Reshaping a nanobody against a bacterial single-stranded DNA-binding protein

The starting design was a nanobody that sat with its CDR2 across the strands of a bacterial single-stranded DNA-binding protein and its CDR3 along a loop near that target's C-terminus. All structures and binding outcomes described here were computed, and none was measured in an experiment.

Target sequence: MSQQVKVQLVGAKATDWKSDDGRHYDHVTLFGLIPMDTSQGNAVGQGVAEFKWQDSRNLVQLKGRTFPFEAVLELDYVSTGRGQKQVLTGVILPPLAQKP

Starting nanobody: QVQLVESGGGLVQPGGSLRLSCAASGFTFKDNYMTWVRQAPGKGPEWIATILTNGITLYDDSTKGRFTISRDNAKNTLYLQMTSLKPEDTALYYCAKLAGFGYAGSLLDFDYRGPGTQVTVSS

Predicted structure:
């Protein structure tokens, strides 16, 4: 079951690269603010999390925007052989004033 | 047939408040994201706020803290509460619905828009 989470996005970077062993890394990394765990008294402020958004062509949807801005991330959890991992299944962006 | 009808605009002095309404019909209101957009004379459309089906809100920075988007799914009505109004808020205000779910690309790509209600802020 996916969750919608409001996140302040502070940047993004596209990766479209093949390694020597044939793996293809093809995504946009979104950088968003998250709360810090301050319960032990050793942290203040906010942290930055990375969210992988498939694929690298999605960077074009972020061009022309002024960072930071708020977006809604759709997040899901999938089973792996070792537990669960969080997967970004969608991004809801504020509309642009005009088509680029 | 989809209809969106805005109301509540008018002439107000700087620092004043207005509450805009958008009456919706012809679609399942509660299942659609709803958006407020404004357009001043001689300018392109400007996104103000969007409210998702689960109540999550997004705001443009220029009006954040002064404007509040809300919805009443029982009345099929979208609202924009505006406070601390400034002359630069003078514009024609529209509500809009997105086609389906998810990504919103452009203000020109909204599925349906209303005719708008005029807000004029002048001393």
């Amino acid at each position: 079951m996916s969750q919608q989470v409001k996140v302040q996005l502070v940047g993004a970077k596209a990766t479209d690269w093949k390694s020597d062993d044939g793996r293809h890394y093809d995504h946009v990394t979104l950088f968003g603010l998250i709360p810090m765990d301050t319960s032990q008294g050793n942290a203040v402020g906010q942290g930055v999390a990375e969210f992988k958004w498939q694929d690298s062509r999605n960077l074009v949807q972020l061009k022309g925007r002024t960072f930071p801005f708020e977006a809604v991330l759709e997040l899901d959890y999938v089973s792996t052989g070792r537990g669960q991992k969080q997967v970004l299944t969608g991004v809801i962006l504020p509309p642009l004033a005009q088509k680029p | 047939q989809v209809q969106l009808v805005e109301s509540g605009g008018g002439l107000v002095q700087p620092g004043g408040s207005l509450r805009l309404s958008c009456a919706a019909s012809g679609f399942t209101f509660k299942d659609n994201y709803m958006t407020w957009v404004r357009q001043a004379p001689g300018k392109g459309p400007e996104w103000i706020a969007t409210i998702l089906t689960n109540g999550i809100t997004l705001y443009d920075d220029s009006t954040k803290g002064r404007f509040t988007i809300s919805r009443d799914n029982a009345k099929n009505t979208l609202y924009l509460q505006m406070t601390s109004l400034k002359p630069e808020d003078t514009a024609l205000y529209y509500c809009a619905k997105l086609a389906g779910f998810g990504y919103a690309g452009s203000l020109l790509d909204f599925d349906y828009r209303g005719p708008g209600t005029q807000v004029t802020v002048s001393s």

Numbering is sequential along each chain and follows no antibody scheme. The binder's Tyr33 and Asn54 hydrogen-bonded to target Gln4, and Tyr33 also rested on target Ile92. Binder Leu52, Ile56 and Leu58 together covered target Gln4, Lys6 and Glu70 through Val72. From the framework, Trp47 lay against target Pro94 and Pro95, and Lys64 formed a salt bridge with target Glu70. CDR3 reached target Gln61 through Tyr103 and paired its backbone with that of target Leu96. Each mutant was compared with its parent, the best design up to that point, and all swaps were in the binder.

Gly105Phe ranked lower than the starting design. The glycine had made a backbone hydrogen bond with target Leu96, but the mutant could not be placed reliably, so what the aromatic ring disturbed was unclear.

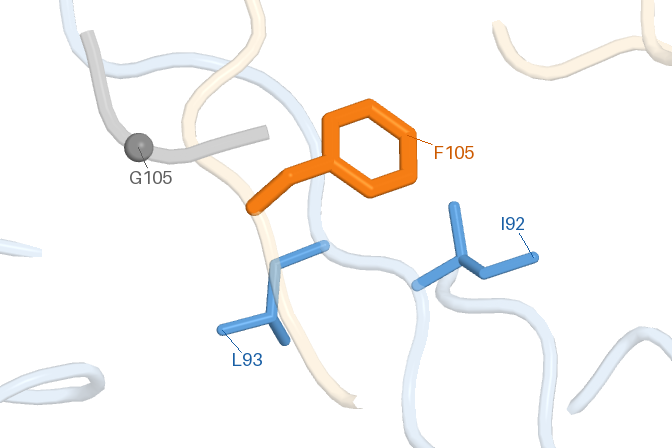
Gly105Phe near target Ile92 and Leu93, with the old residue in gray, the new side chain in orange and target residues in blue. Only one of the repeated predictions is pictured each time, with dashes for its possible hydrogen bonds; the text counts only contacts that most of the models share.

Ile56Asp ranked far lower. Isoleucine had lain against target Gln4 and Lys6, and no dependable pose emerged with aspartate. An acid might seem a natural partner for lysine, but this spot may favor nonpolar contact with the carbon portions of those side chains.

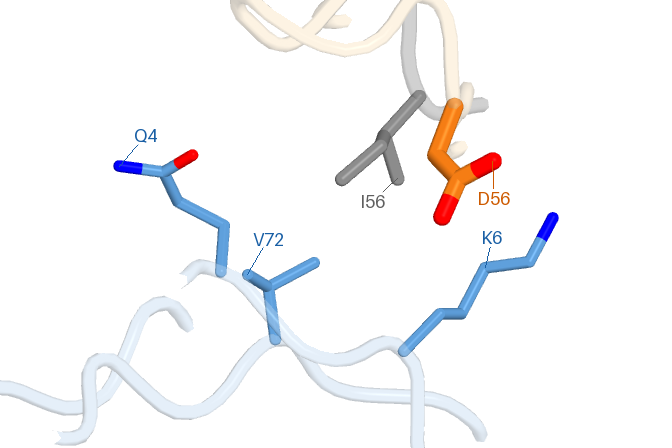
Ile56Asp beside target Gln4, Lys6 and Val72.

Gly102Ser + Ser106Gly came out about level with the parent and was not kept. Position 102 only grazed the target with either residue. Ser106's contacts with target Lys99 gave way to a backbone hydrogen bond from Gly106 to target Leu96, while binder Gly105 lost its own bond there. Binder Leu108 also replaced Leu107 against target Pro95, so gains and losses plausibly cancelled.

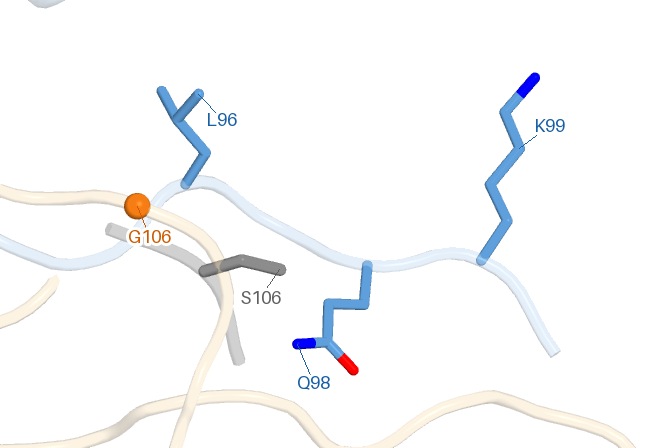
Ser106Gly with target Leu96, Gln98 and Lys99.

With Leu52Glu + Ala104Val, the design ranked far lower. Leu52 had covered target Val72, and Ala104 had brushed target Arg65 and Leu93 through Pro95. The mutant had no convincing placement. A charge against valine or crowding at the loop could have been responsible, but the pair did not separate these possibilities.

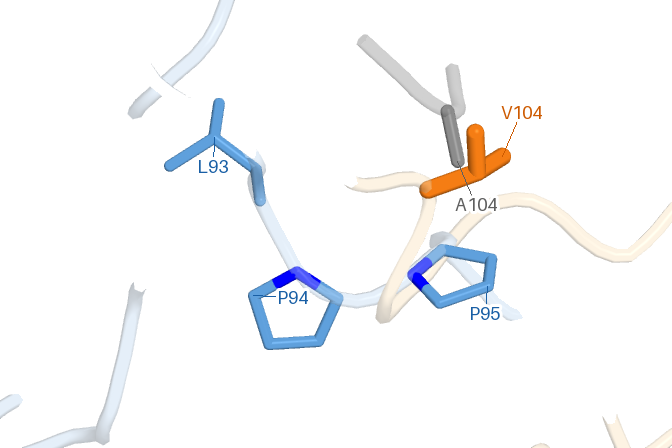
Ala104Val next to target Leu93, Pro94 and Pro95.

Gly105Leu ranked higher and became the parent. Leucine kept the backbone bond to target Leu96 and added side-chain contact with Gln61 on a target helix, while binder Tyr103 settled against target Ile92. The added packing probably helped, and leucine may have fitted where the larger, rigid phenylalanine ring had not.

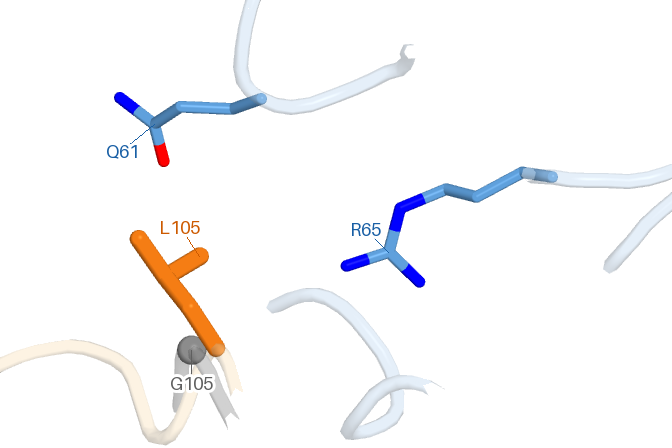
Gly105Leu with target Gln61 and Arg65.

Tyr33Ser + Leu52Gln + Tyr103Trp ranked far below this parent. Both tyrosines had touched target Ile92, Tyr33 had bonded to target Gln4, and Leu52 had covered target Val72. Altering so much nonpolar contact together may explain why no reliable pose remained, though no single swap could be blamed.

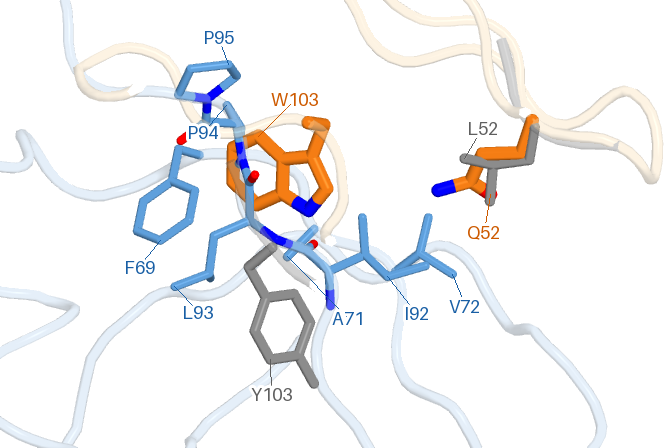
Tyr103Trp and Leu52Gln among target residues including Val72, Ile92 and Pro94.

Leu58Phe + Tyr103Ile also ranked far lower. Leu58 had nestled among target Lys6, Glu70, Ala71 and Val72, where a ring might fit poorly. However, the mutant's placement was uncertain, and the tyrosine on target Ile92 had been replaced as well.

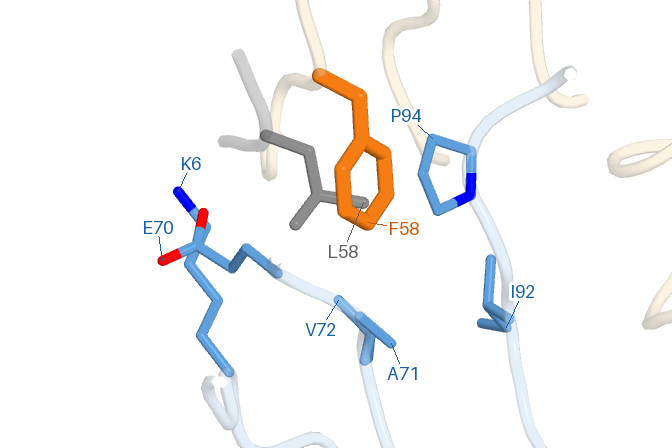
Leu58Phe beside target Lys6, Glu70, Ala71 and Val72.

Combining Tyr33Ile + Leu105Asn gave a far lower rank. Isoleucine could not supply Tyr33's side-chain hydrogen bond to target Gln4, and asparagine put a polar group where leucine had met target Gln61. Either change could have mattered, and there was no trustworthy pose to distinguish them.

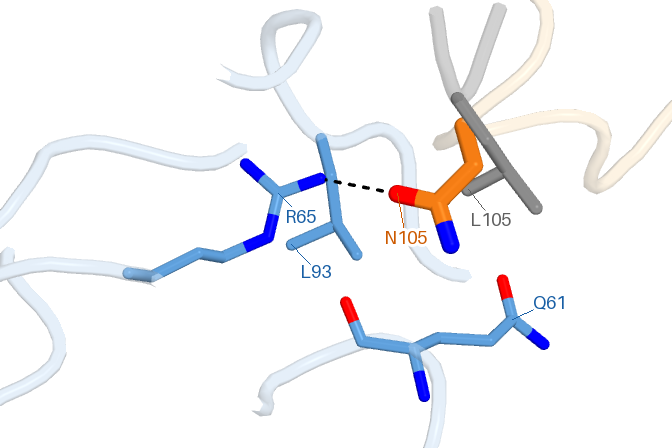
Leu105Asn near target Gln61, Arg65 and Leu93.

Ser106His ranked lower. In this parent, serine hydrogen-bonded to target Gln98. Histidine instead leaned on target Leu96 and Gln98, and neighboring binder Leu105 lost contact with target Gln61. In this setting, the new packing apparently did not repay those losses.

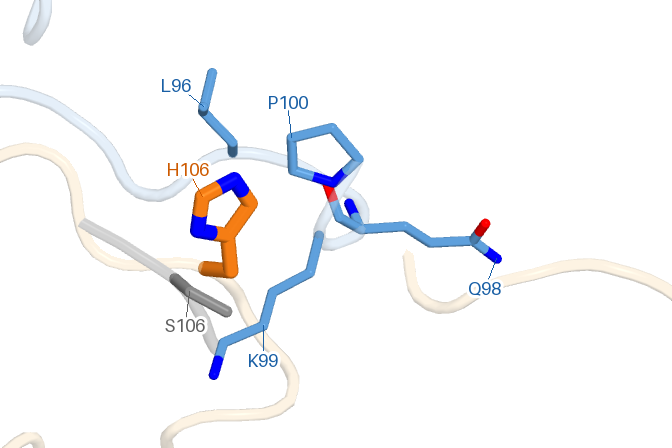
Ser106His with target Leu96, Gln98, Lys99 and Pro100.

The mutant Asn54Tyr + Leu58Arg + Tyr103Trp ranked far lower. It replaced a hydrogen-bond partner of target Gln4, brought a positive charge near target Lys6 and enlarged the ring on target Ile92. Any of these might have accounted for its lack of a well-defined pose.

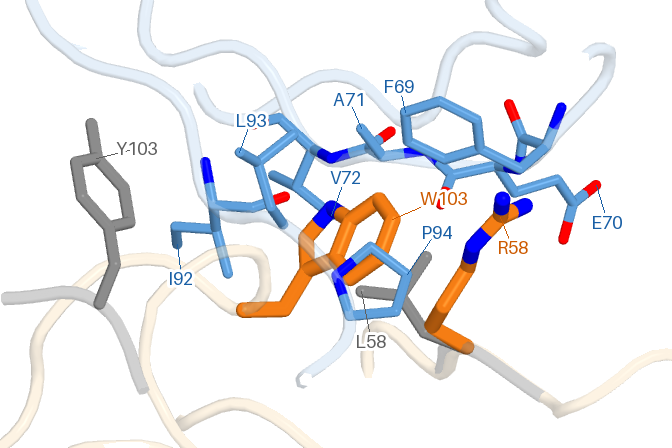
Tyr103Trp and Leu58Arg among target residues including Glu70, Val72 and Ile92.

Tyr103Ile alone ranked far lower. Without the tyrosine on target Ile92, the nanobody could not be positioned with confidence, so a hydrophobic side chain was evidently not sufficient here. This also meant that the earlier Leu58Phe + Tyr103Ile result said little about Leu58Phe itself.

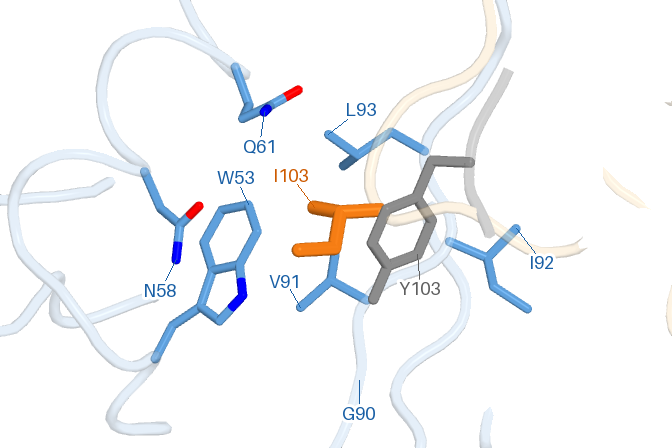
Tyr103Ile with surrounding target residues including Trp53, Gln61 and Ile92.

Asn54Tyr + Ala104Leu fell far below the parent. Asn54 had bonded to target Gln4, while Ala104 had only skimmed target Leu93 and Pro95. Both swaps added bulk, which suggested crowding, but the modelled complex was too uncertain to confirm it.

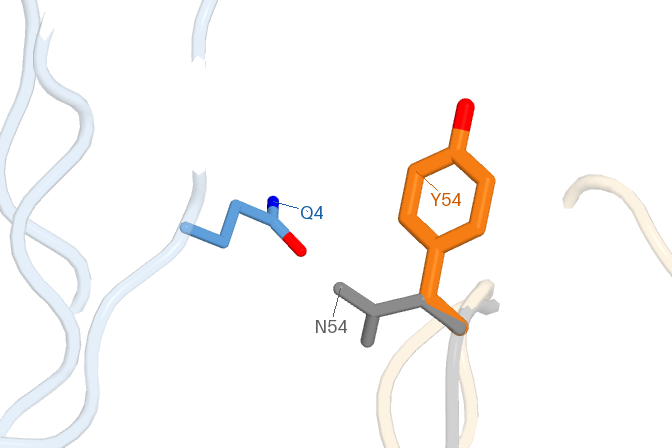
Asn54Tyr beside target Gln4.

Tyr103Phe ranked far lower. The swap removed only a hydroxyl, yet left no credible pose. Tyrosine's contact had been packing against target Ile92, which phenylalanine should also be able to provide, so the contacts did not explain the result.

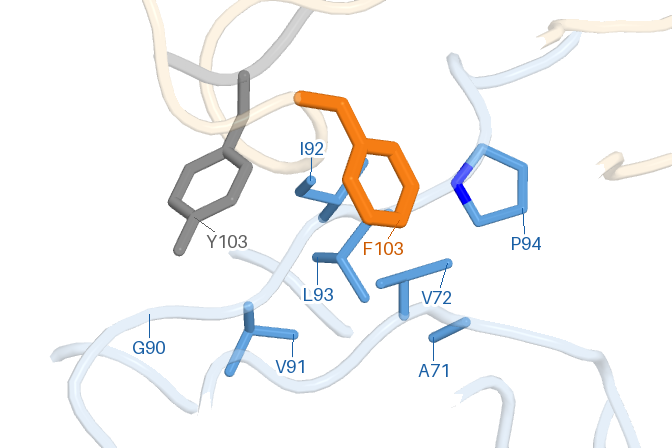
Tyr103Phe near target residues including Val72, Val91 and Ile92.

Thr57Ala + Tyr103Arg ranked higher, and both swaps joined Leu105 in the parent. Ala57 kept threonine's hydrogen bond to target Lys6, since that bond used the binder's backbone. Arg103 made no lasting target contact. The nanobody shifted, bringing its Leu107 onto target Ile92, while its Leu105 left target Gln61 and Leu96 and its Phe110 left target Pro95. These contacts offered no clear reason for the gain, and neither swap could be credited alone.

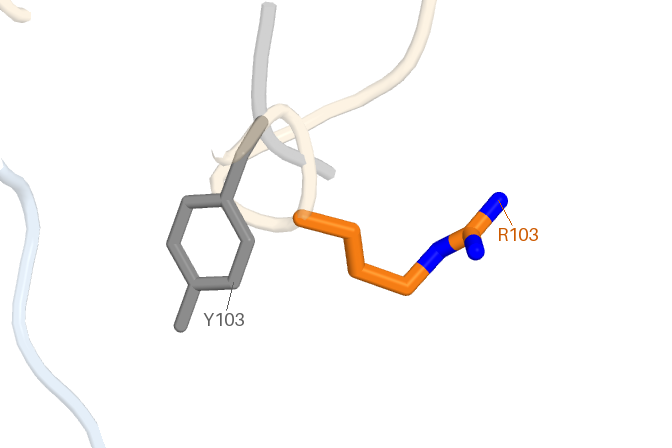
Tyr103Arg, with no target residue close enough to be drawn.

Tyr33Gln + Leu58Phe ranked far lower. It removed the ring that met target Gln4 and Ile92 and enlarged the residue seated among target Lys6 and Glu70 through Val72, leaving the placement unresolved. The original side chains probably suited these strands better, although their separate contributions were unknown.

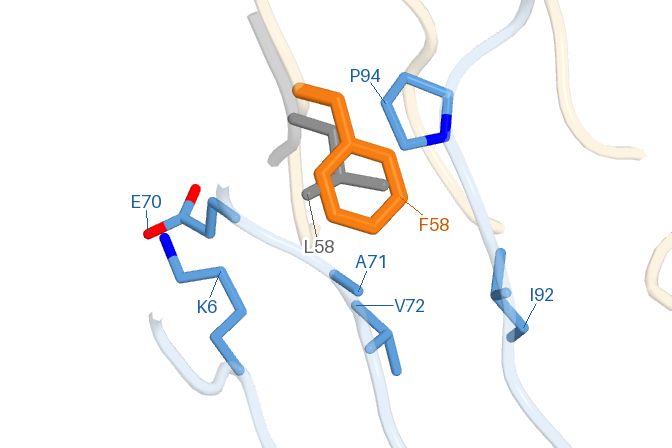
Leu58Phe with target residues including Lys6, Glu70 and Val72.

Arg103Val + Ser106His + Leu108Ser ranked higher, and all three were carried forward. The pose moved again. Val103 lay against target Ile92 and Pro95, and His106 against target Leu96, where neither predecessor had held a steady contact. Ser108 gave up leucine's contact with target Pro95. Binder Leu105 returned to target Gln61, binder Leu107 left target Ile92, and both gained backbone bonds to target Leu96.

Closer pairing with the target loop, supported by nonpolar packing, was a plausible cause. Yet histidine at 106 had ranked lower in an earlier parent, and isoleucine, a close relative of valine, far lower at 103. The value of these swaps therefore seemed to depend on their neighbors and the pose.

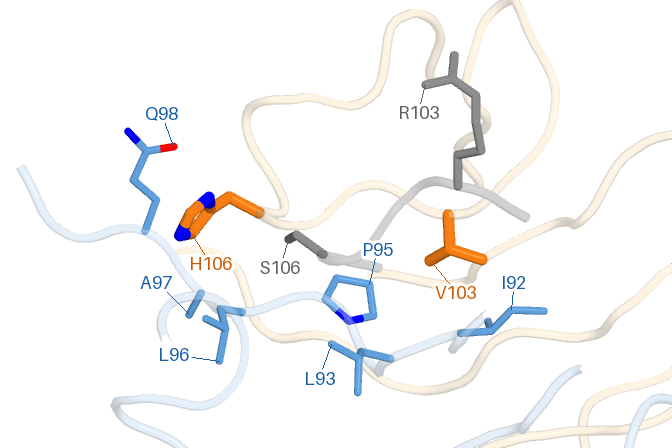
Ser106His and Arg103Val along target residues including Ile92, Pro95 and Leu96.

Ala57Thr + Leu105Asp + His106Ser ranked far lower. The backbone bonds from positions 57 and 105 survived, and Ser106 touched target Leu96 and Lys99, but Asp105 lacked leucine's packing on target Gln61. Trading that contact for a charge, which is costly to remove from water, may have hurt, though the two reversions could also have contributed.

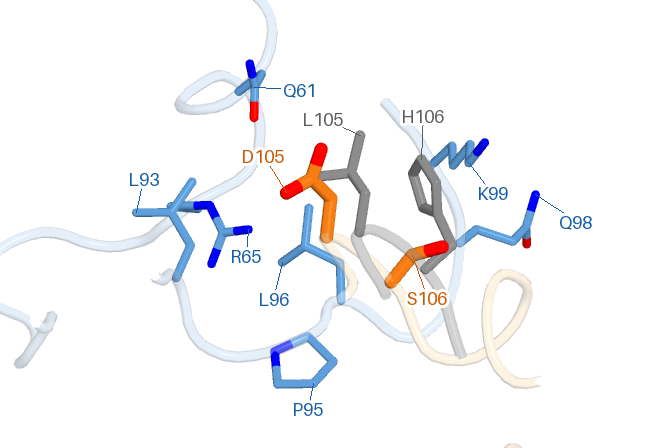
His106Ser and Leu105Asp near target residues including Gln61, Leu96 and Lys99.

Phe101Pro + His106Ser + Ser108Arg ranked lower than the parent. Position 101 held no steady contact either way, Ser106 lost histidine's contact with target Leu96, and Arg108 only grazed target Gln98. As the pose shifted, binder Val103 moved from target Ile92 and Pro95 to target Trp53, and binder Leu105 from target Gln61 to Ile92. Thinner coverage of the target loop may have been the cost.

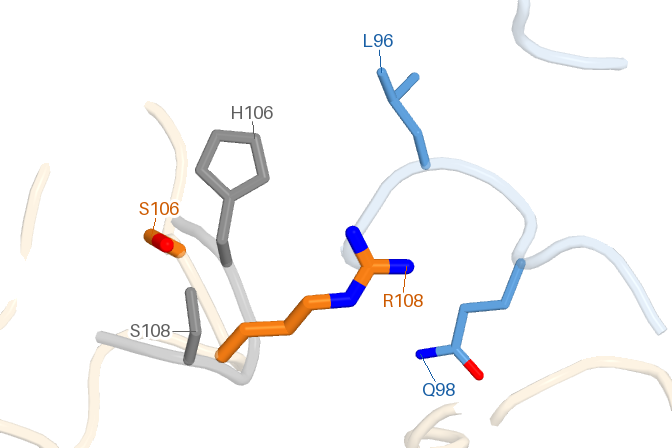
His106Ser and Ser108Arg with target Leu96 and Gln98.

The best design overall carried Thr57Ala + Tyr103Val + Gly105Leu + Ser106His + Leu108Ser. It ranked far higher than the start, and its interface was predicted with moderate confidence.

Final nanobody: QVQLVESGGGLVQPGGSLRLSCAASGFTFKDNYMTWVRQAPGKGPEWIATILTNGIALYDDSTKGRFTISRDNAKNTLYLQMTSLKPEDTALYYCAKLAGFGVALHLSDFDYRGPGTQVTVSS

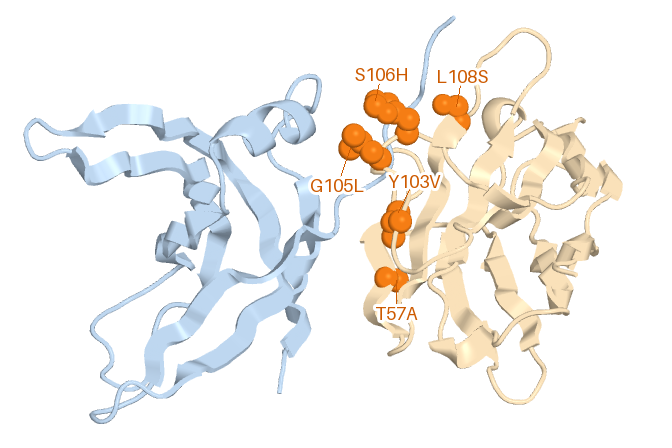
The whole final complex, with the target in pale blue, the binder in pale orange and side chains that differ from the start as orange spheres.

On the target's strands, the predictions favored keeping the binder's original contacts: Tyr33 and Asn54 as hydrogen-bond partners for target Gln4, aliphatic Leu52, Ile56 and Leu58 over the surface around target Lys6 and Val72, and a backbone bond from position 57. Every mutant that altered one of those five side chains ranked far lower, although only Ile56Asp was tested alone. Binder Trp47 and Lys64 also made contacts in the final design but were never varied.

Along the target's loop and helix, the predictions favored backbone bonds from binder positions 105 and 107 to target Leu96, with leucine at 105 reaching target Gln61. Val103 on target Ile92 and Pro95 and His106 on target Leu96 were favored as a set with Ser108, in a parent carrying Ala57. The changes to avoid were charges at the binder's aliphatic strand contacts, phenylalanine at 105 and, less certainly, polar residues at 105 or extra bulk at 104. At 103, chemical similarity was a poor guide, and each side chain had to be judged together with the rest of the design.